Interviewer: The target is a putative transcriptional regulator from Bifidobacterium, possibly one domain of it: MARYDIFEKTCPLRFPLSVIGSKWGSLILLALESGDLRFSELCRAIGGISERMASQNLKYLEKYGLVRRHVIGNTAPPQVRYSLTPLGHDFVVPLTRMVNLADANATQMLWSDRQ

The starting binder has 63 residues: MSETSEELKEELKEWVDEMKEQILEVLREESKGNGKAKDDEEAISRAFDEILEEFEEIIDKHS

Backbone model:
């Protein structure tokens, strides 16, 4: 079981997640695991993410076919939702294994970062 | 397989290798040749290799 909440702003495991596209890409995939989210809900779910970072990383994830953007209704402004594609759903499995591996070694990583 | 799938595999390989190297570097700096730390390093390295294989299999499955 994870000892840390990766969605908390101060989670030390965010450091090693920063490699792929930025830490935000990994966090976005993990936030969408439980279901689709509106853009604003995604930004609230990930402590510290700005709308600019969320938008940029969602474009990156869409490029690779991991996330799908869906426009709902004909309202103004239109409602936009994001969900994992089938590839994205499968991707979360090894991604979660990487997070768990980092969590198991968190004490060493925390001391290394502090020098 | 598509150019996008190959590009994604390359990105993942770099990412997994970087994360693996970061963890192994920490273990090496703290152990200074301790036998237990060396066993931990080999186990962690194998785990990352297996994770990379799984990512690649998933990409191939969907390409």
């Amino acid at each position: 079981m994870a000892r840390y909440d990766i969605f908390e702003k101060t989670c030390p495991l965010r450091f090693p997640l920063s490699v792929i596209g930025s830490k935000w890409g990994s966090l976005i995939l993990l936030a969408l695991e439980s279901g689709d989210l509106r853009f604003s809900e995604l930004c609230r779910a990930i402590g510290g993410i700005s709308e600019r970072m969320a938008s940029q990383n969602l474009k990156y994830l869409e490029k690779y076919g991991l996330v799908r953007r869906h426009v709902i209704g004909n309202t103004a402004p239109p409602q936009v939702r994001y969900s994992l594609t089938p590839l994205g759903h499968d991707f979360v499995v090894p991604l979660t294994r990487m997070v768990n591996l980092a969590d198991a070694n968190a004490t060493q990583m925390l001391w290394s970062d502090r020098q | 397989m598509s150019e996008t799938s190959e590009e994604l595999k390359e990105e993942l390989k770099e990412w997994v290798d970087e994360m693996k190297e970061q963890i192994l570097e920490v273990l090496r700096e703290e152990s200074k040749g301790n036998g237990k730390a060396k066993d931990d390093e080999e186990a962690i390295s194998r785990a990352f290799d297996e994770i990379l294989e799984e990512f690649e299999e998933i990409i191939d499955k969907h390409s």

Where do they meet?

Designer: On a helical face of the target, where Phe91, Pro94, Leu95, Met98 and Leu101 form a nonpolar patch, bordered by Tyr64, Asp90, Arg97 and Asn105. Both binder helices lie against it. Every structure and binding verdict here comes from computation, not experiment. Each mutant builds on the incumbent, the best design so far, and its mutations are kept only if it takes over.

Interviewer: How does glutamate 54 to aspartate, with isoleucine 59 to alanine, stack up in predicted binding?

Designer: Far behind, with no reliable pose. In the incumbent's second helix, Glu54 forms a salt bridge with the target's Arg97, and Ile59 rests on its Phe91. Shortening both may sacrifice reach and nonpolar contact together.

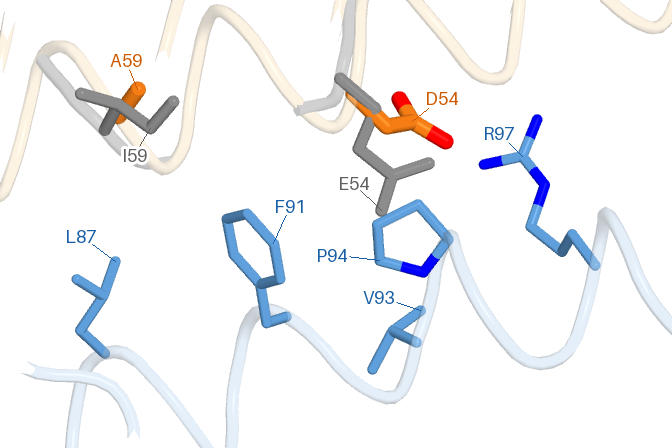
Glutamate 54 to aspartate and isoleucine 59 to alanine, overlaid on the incumbent's pose near target Phe91 and Arg97, with old side chains gray, new ones orange and target residues blue. Throughout, dashed lines are the polar contacts of just the one model drawn; the description keeps to bonds found in a majority of the models.

Interviewer: Is alanine 47 to asparagine, with histidine 62 to tryptophan, a predicted improvement or regression?

Designer: Neither, so the incumbent stays. Trp62 reproduces histidine's contacts with the target's Pro86 and Leu87, and its hydrogen bond to Asp90. Asn47 adds a hydrogen bond to the target's Arg97, without evident benefit.

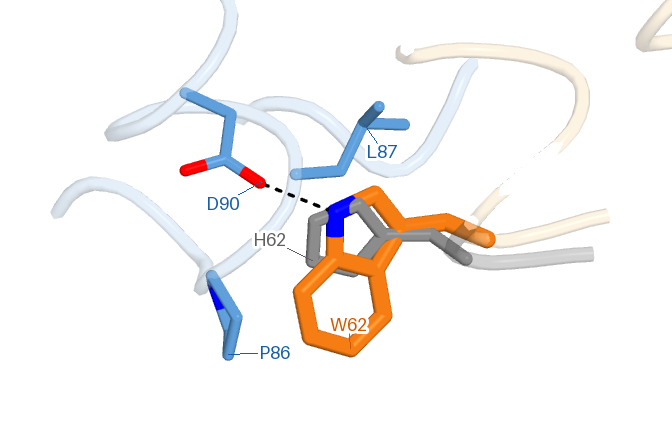
Histidine 62 to tryptophan beside target Pro86, Leu87 and Asp90.

Interviewer: Claim: isoleucine 23 to valine, with isoleucine 51 to tyrosine, improves predicted binding. Agree or disagree?

Designer: Disagree; it is far worse, and cannot be placed confidently. Ile23, on the first helix, meets the target's Ala102, while Ile51 lies against its Arg97 and Met98. Valine may leave a gap, or tyrosine may crowd the interface.

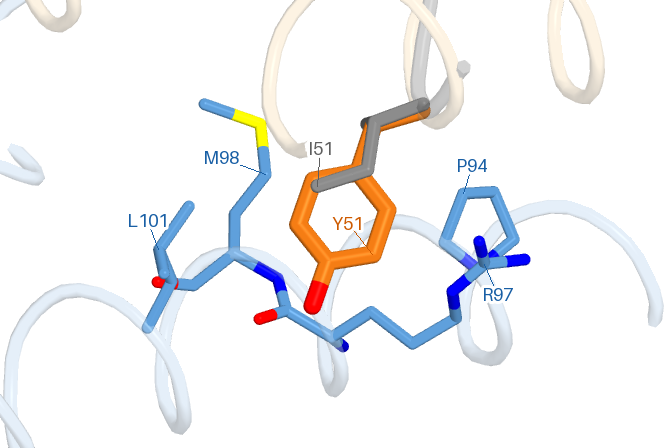
Isoleucine 51 to tyrosine, overlaid on the incumbent's pose near target Arg97 and Met98.

Interviewer: With leucine 8 to glutamine, leucine 27 to isoleucine and glutamate 30 to aspartate, is the binder predicted to be less sticky?

Designer: Yes, much less, and no convincing complex emerges. Of these first-helix residues, only Leu8 has steady target contacts, with Tyr64 and Phe91. A polar amide against those rings is my main suspect.

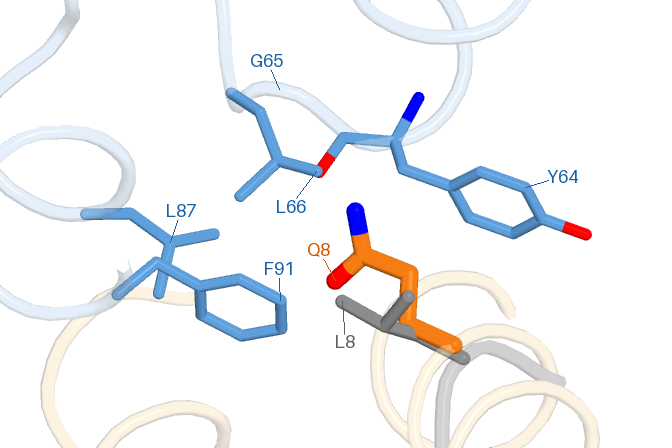
Leucine 8 to glutamine, overlaid on the incumbent's pose near target Tyr64 and Phe91.

Interviewer: Where do predictions place tryptophan 15 to leucine, methionine 19 to valine and glutamate 30 to alanine?

Designer: Behind the incumbent. Trp15 spans the target's Val19, Ile20, Leu95 and Met98, whereas leucine reaches only Ile20. Val19 on the binder keeps methionine's partners, but neighboring Val16 loses the target's Met98. New contacts with the target's Met109 and Arg97 apparently cannot compensate.

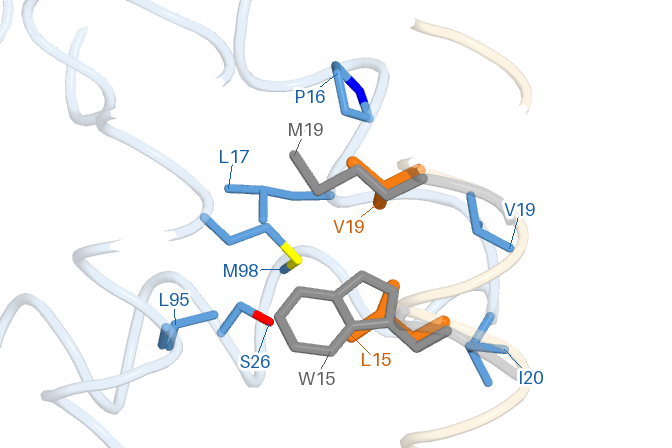
Tryptophan 15 to leucine and methionine 19 to valine near target Pro16, Ile20 and Met98.

Interviewer: Do leucine 8 to glutamate and isoleucine 51 to lysine together help or hurt predicted binding?

Designer: They hurt badly, leaving the pose uncertain. Both put charges where nonpolar side chains meet the target: glutamate by its Phe91, lysine by its Met98 and the like-charged Arg97. Either could be costly.

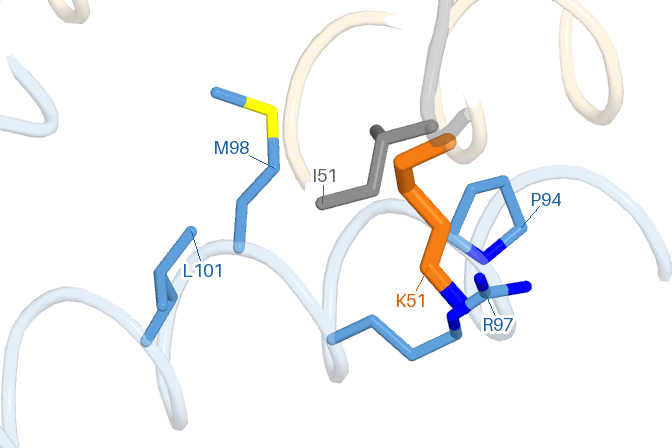
Isoleucine 51 to lysine, overlaid on the incumbent's pose near target Arg97 and Met98.

Interviewer: Suppose I claim that tryptophan 15 to leucine, glutamate 18 to phenylalanine and aspartate 39 to alanine give a better predicted binder.

Designer: I disagree; it is much worse. Leu15 retains only the target's Val19, Phe18 loses glutamate's contact with that residue, and position 39 stays clear of the target. The missing tryptophan ring again looks important.

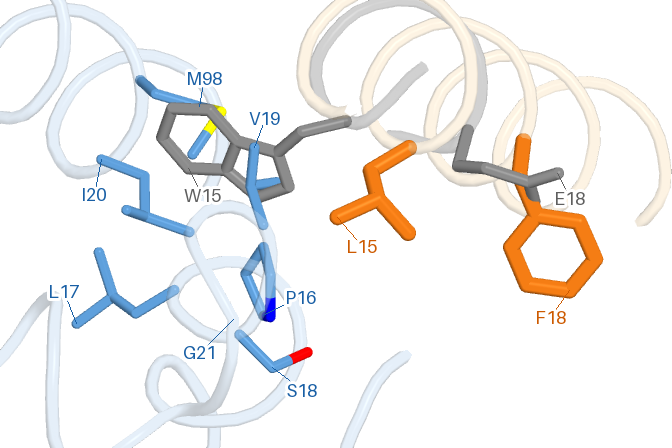
Tryptophan 15 to leucine and glutamate 18 to phenylalanine near target Val19 and Ile20.

Interviewer: Does predicted stickiness fall with valine 26 to serine, isoleucine 44 to valine and isoleucine 58 to valine?

Designer: No, it rises, and this becomes the incumbent. Ser26 hydrogen-bonds to the target's Thr107, where valine had no steady partner. Val58 trades the target's Pro94 for Phe91, which Ile59 lets go, and Val44 remains peripheral. The binder's Glu50 also gains a salt bridge to the target's Arg97. No single mutation can claim the credit.

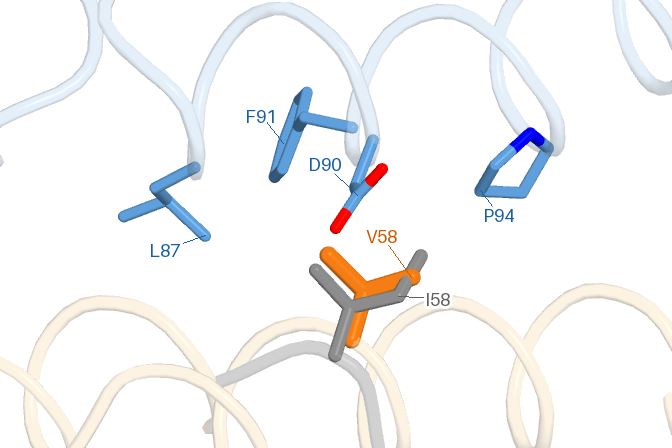
Isoleucine 58 to valine near target Asp90, Phe91 and Pro94.

Interviewer: How do tryptophan 15 to leucine, isoleucine 23 to threonine and phenylalanine 55 to methionine compare with that in the predictions?

Designer: Far behind, without a dependable pose. Trp15 and Phe55 both cover the target's Leu95 and Met98, and Ile23 touches its Ala102 and Asn105. Every mutant with Leu15 has fallen behind, though always alongside other mutations.

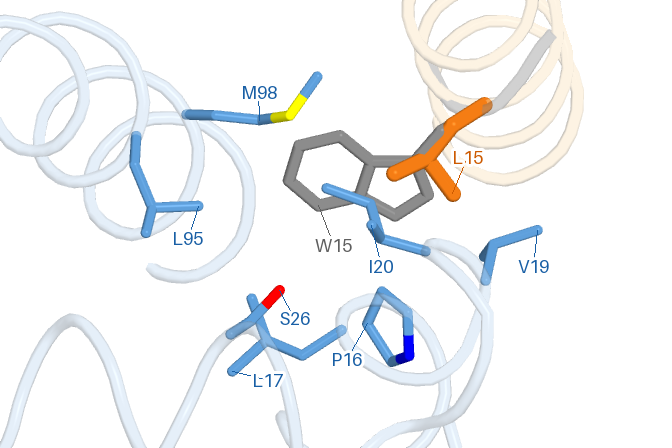
Tryptophan 15 to leucine, overlaid on the incumbent's pose near target Ile20, Leu95 and Met98.

Interviewer: Leucine 12 to valine, valine 16 to proline and glutamate 50 to aspartate: a predicted improvement or regression?

Designer: A large regression, with no trustworthy placement. The original residues contact the target's Phe91, Met98 and Arg97, respectively. Two are shortened, and proline, lacking a backbone amide hydrogen, probably disrupts the first helix.

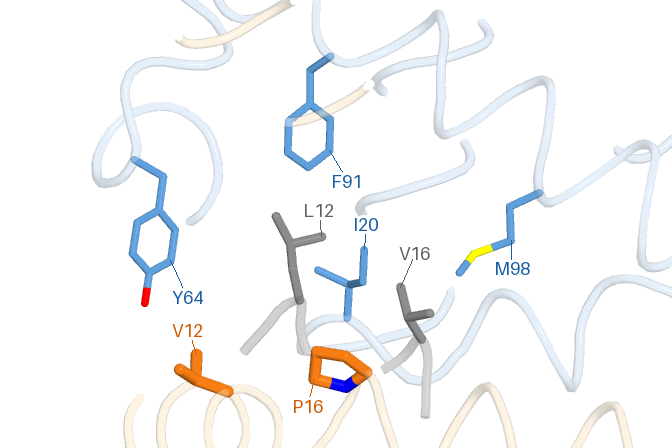
Leucine 12 to valine and valine 16 to proline, overlaid on the incumbent's pose near target Phe91 and Met98.

Interviewer: Claim: leucine 27 to isoleucine, with aspartate 40 to arginine, is predicted to bind better. Agree?

Designer: Agreed, and it takes over as incumbent. Asp40, on the second helix, has no steady target partner, but the longer arginine hydrogen-bonds to the target's Asn105. Ile27 merely grazes that residue, as leucine does. The new bond is a plausible explanation, though the mutations are not separated.

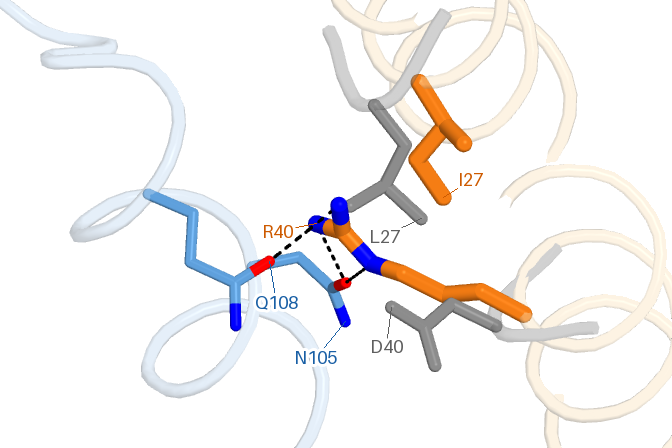
Aspartate 40 to arginine and leucine 27 to isoleucine near target Asn105 and Gln108.

Interviewer: Would you expect less stickiness from glutamate 18 to phenylalanine, methionine 19 to isoleucine and phenylalanine 55 to methionine?

Designer: No, about the same, so the incumbent stands. Phe18 picks up the target's Phe15 and Val19. Ile19 loses the target's Met98, while Met55 gains it and keeps phenylalanine's other partners. These shifts may cancel.

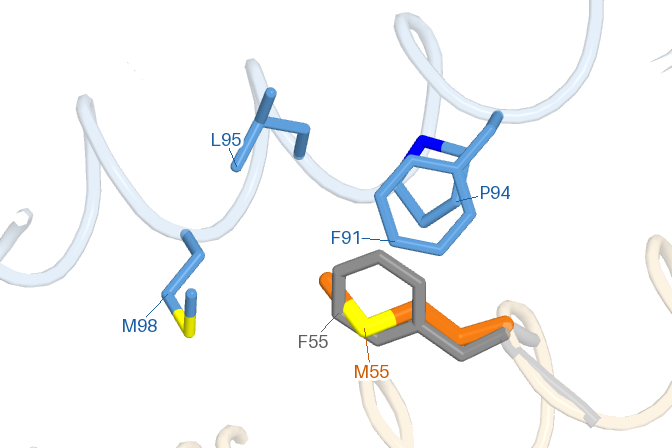
Phenylalanine 55 to methionine among target Phe91, Pro94, Leu95 and Met98.

Interviewer: How do methionine 19 to histidine, glutamine 22 to glutamate and arginine 40 to methionine stack up computationally?

Designer: Well behind, by a large margin, and the pose is unresolved. Histidine brings polarity where methionine meets the target's Pro16 and Met98, and Met40 cannot reproduce arginine's bond to its Asn105. Both may matter; Gln22 has no steady target contact to lose.

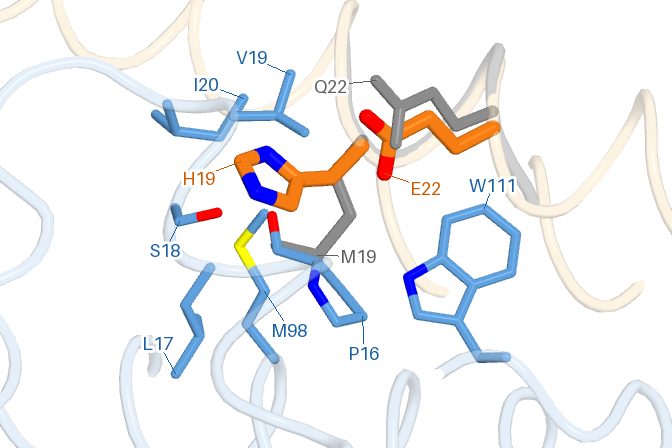
Methionine 19 to histidine and glutamine 22 to glutamate, overlaid on the incumbent's pose near target Pro16 and Met98.

Interviewer: Are glutamate 18 to phenylalanine and phenylalanine 55 to methionine, just that pair, a predicted gain or loss?

Designer: Neither, and they are not kept. Phe18 only brushes the target's Val19, while Met55 again covers its Phe91, Pro94, Leu95 and Met98. Position 55 seems to need nonpolar bulk more than an aromatic ring.

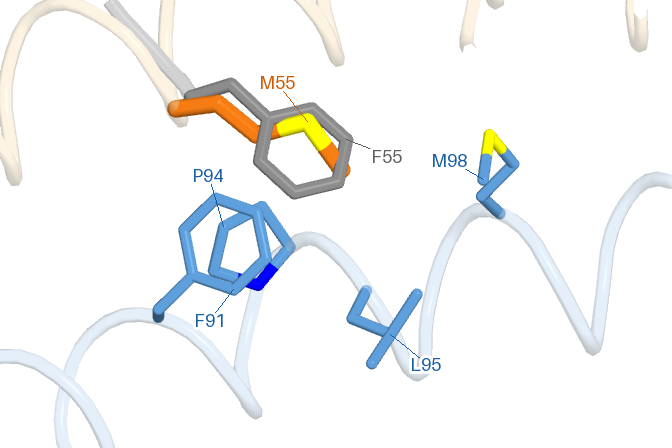
Phenylalanine 55 to methionine beside target Phe91, Leu95 and Met98.

Interviewer: Agree or disagree: glutamate 18 to arginine, with valine 58 to threonine, improves modelled binding.

Designer: Disagree; it is far worse, with no credible pose. Glu18 has no steady target contact, and Val58 leans on the target's Asp90. One mutation reverses a charge and the other adds a hydroxyl, but the contacts do not explain so large a drop.

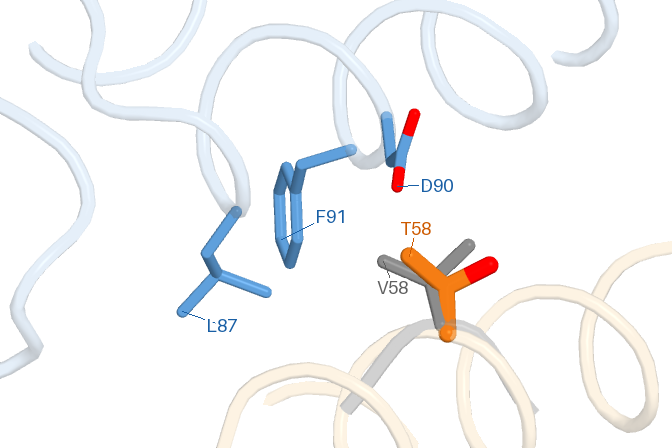
Valine 58 to threonine, overlaid on the incumbent's pose near target Asp90 and Phe91.

Interviewer: Do valine 16 to alanine and glutamate 54 to glutamine lower predicted stickiness?

Designer: Yes, sharply. Ala16 no longer reaches the target's Met98. Gln54 still touches the target's Pro94, but its link to Arg97 becomes a hydrogen bond instead of a salt bridge. Lost packing, lost charge pairing or both could be responsible.

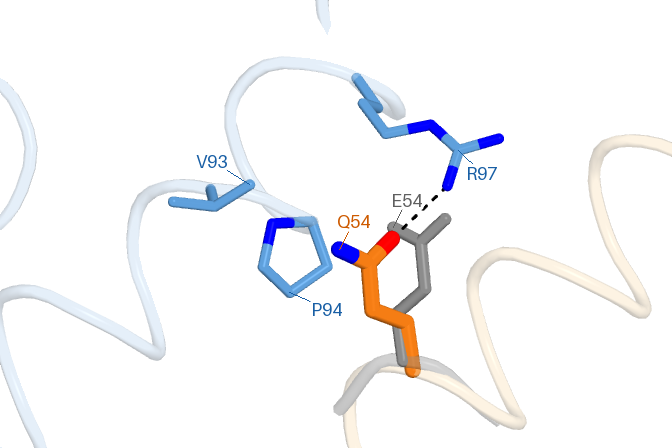
Glutamate 54 to glutamine beside target Pro94 and Arg97.

Interviewer: Where do glutamate 18 to phenylalanine, alanine 47 to glutamate and phenylalanine 55 to methionine land in predicted binding?

Designer: Roughly level, leaving the incumbent in place. Glu47 rests on the target's Leu101, as alanine does. Met55 keeps the target's Phe91, Pro94 and Leu95, and Phe18 makes only glancing contacts. Position 47 appears to tolerate polarity.

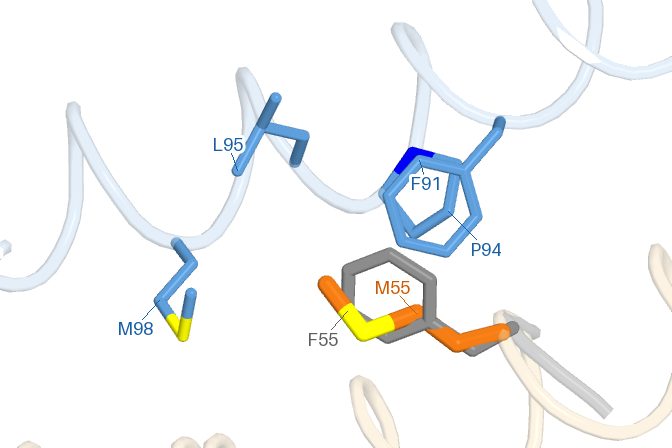
Phenylalanine 55 to methionine beside target Phe91, Pro94 and Leu95.

Interviewer: Are isoleucine 23 to glycine, arginine 40 to lysine and lysine 61 to glutamate a predicted improvement or regression?

Designer: A severe regression, with no settled pose. Glycine removes the side chain touching the target's Ala102 and Asn105, and may loosen the helix. Lys40 might miss arginine's hydrogen bond, and Glu61 would repel the target's Asp90, lysine's salt-bridge partner.

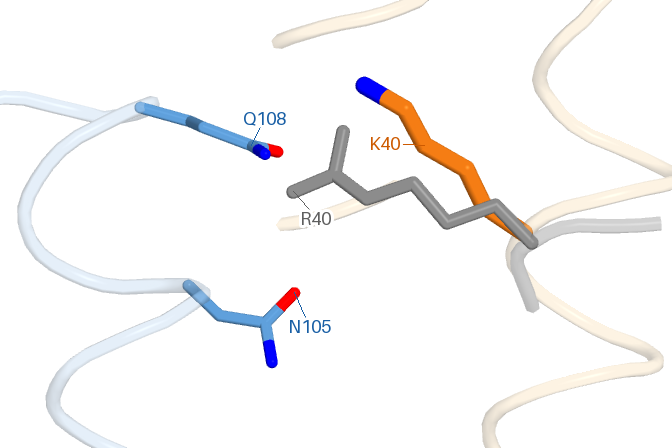
Arginine 40 to lysine, overlaid on the incumbent's pose near target Asn105 and Gln108.

Interviewer: Which design comes out best overall?

Designer: The one carrying valine 26 to serine, leucine 27 to isoleucine, aspartate 40 to arginine, isoleucine 44 to valine and isoleucine 58 to valine: MSETSEELKEELKEWVDEMKEQILESIREESKGNGKAKDREEAVSRAFDEILEEFEEVIDKHS

It is predicted to bind far better than the start, with a confidently modelled interface. Here Ser26 lies against the target's Met109, so its earlier hydrogen bond may not be essential.

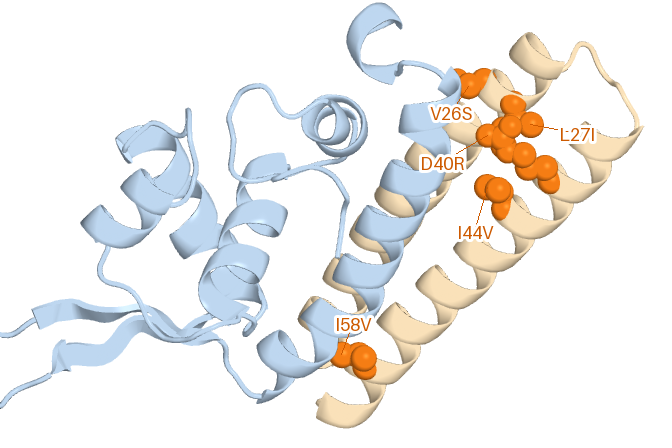
The final complex, with the target pale blue, the binder pale orange and side chains differing from the start as orange spheres.

Interviewer: What does this target want from a binder?

Designer: The predictions favor nonpolar coverage of its Tyr64, Phe91, Met98 and their neighbors, supplied by the binder's Leu8, Leu12, Trp15, Val16, Met19, Ile23, Phe48, Ile51 and Phe55. Position 15 seems to want a large ring, while 55 also accepts methionine.

Around that core, they favor complementary polar groups: the binder's Glu7, Glu54 and Lys61 opposite the target's Lys63, Arg97 and Asp90, and Arg40 reaching the target's Asn105. Binder positions 47 and 62 allow some variety.

They disfavor shrinking the core residues, putting polar or charged groups among them, introducing proline or glycine into the first helix, and disturbing the salt bridges. Since the mutations come in groups, these patterns are firmer than any verdict on one residue.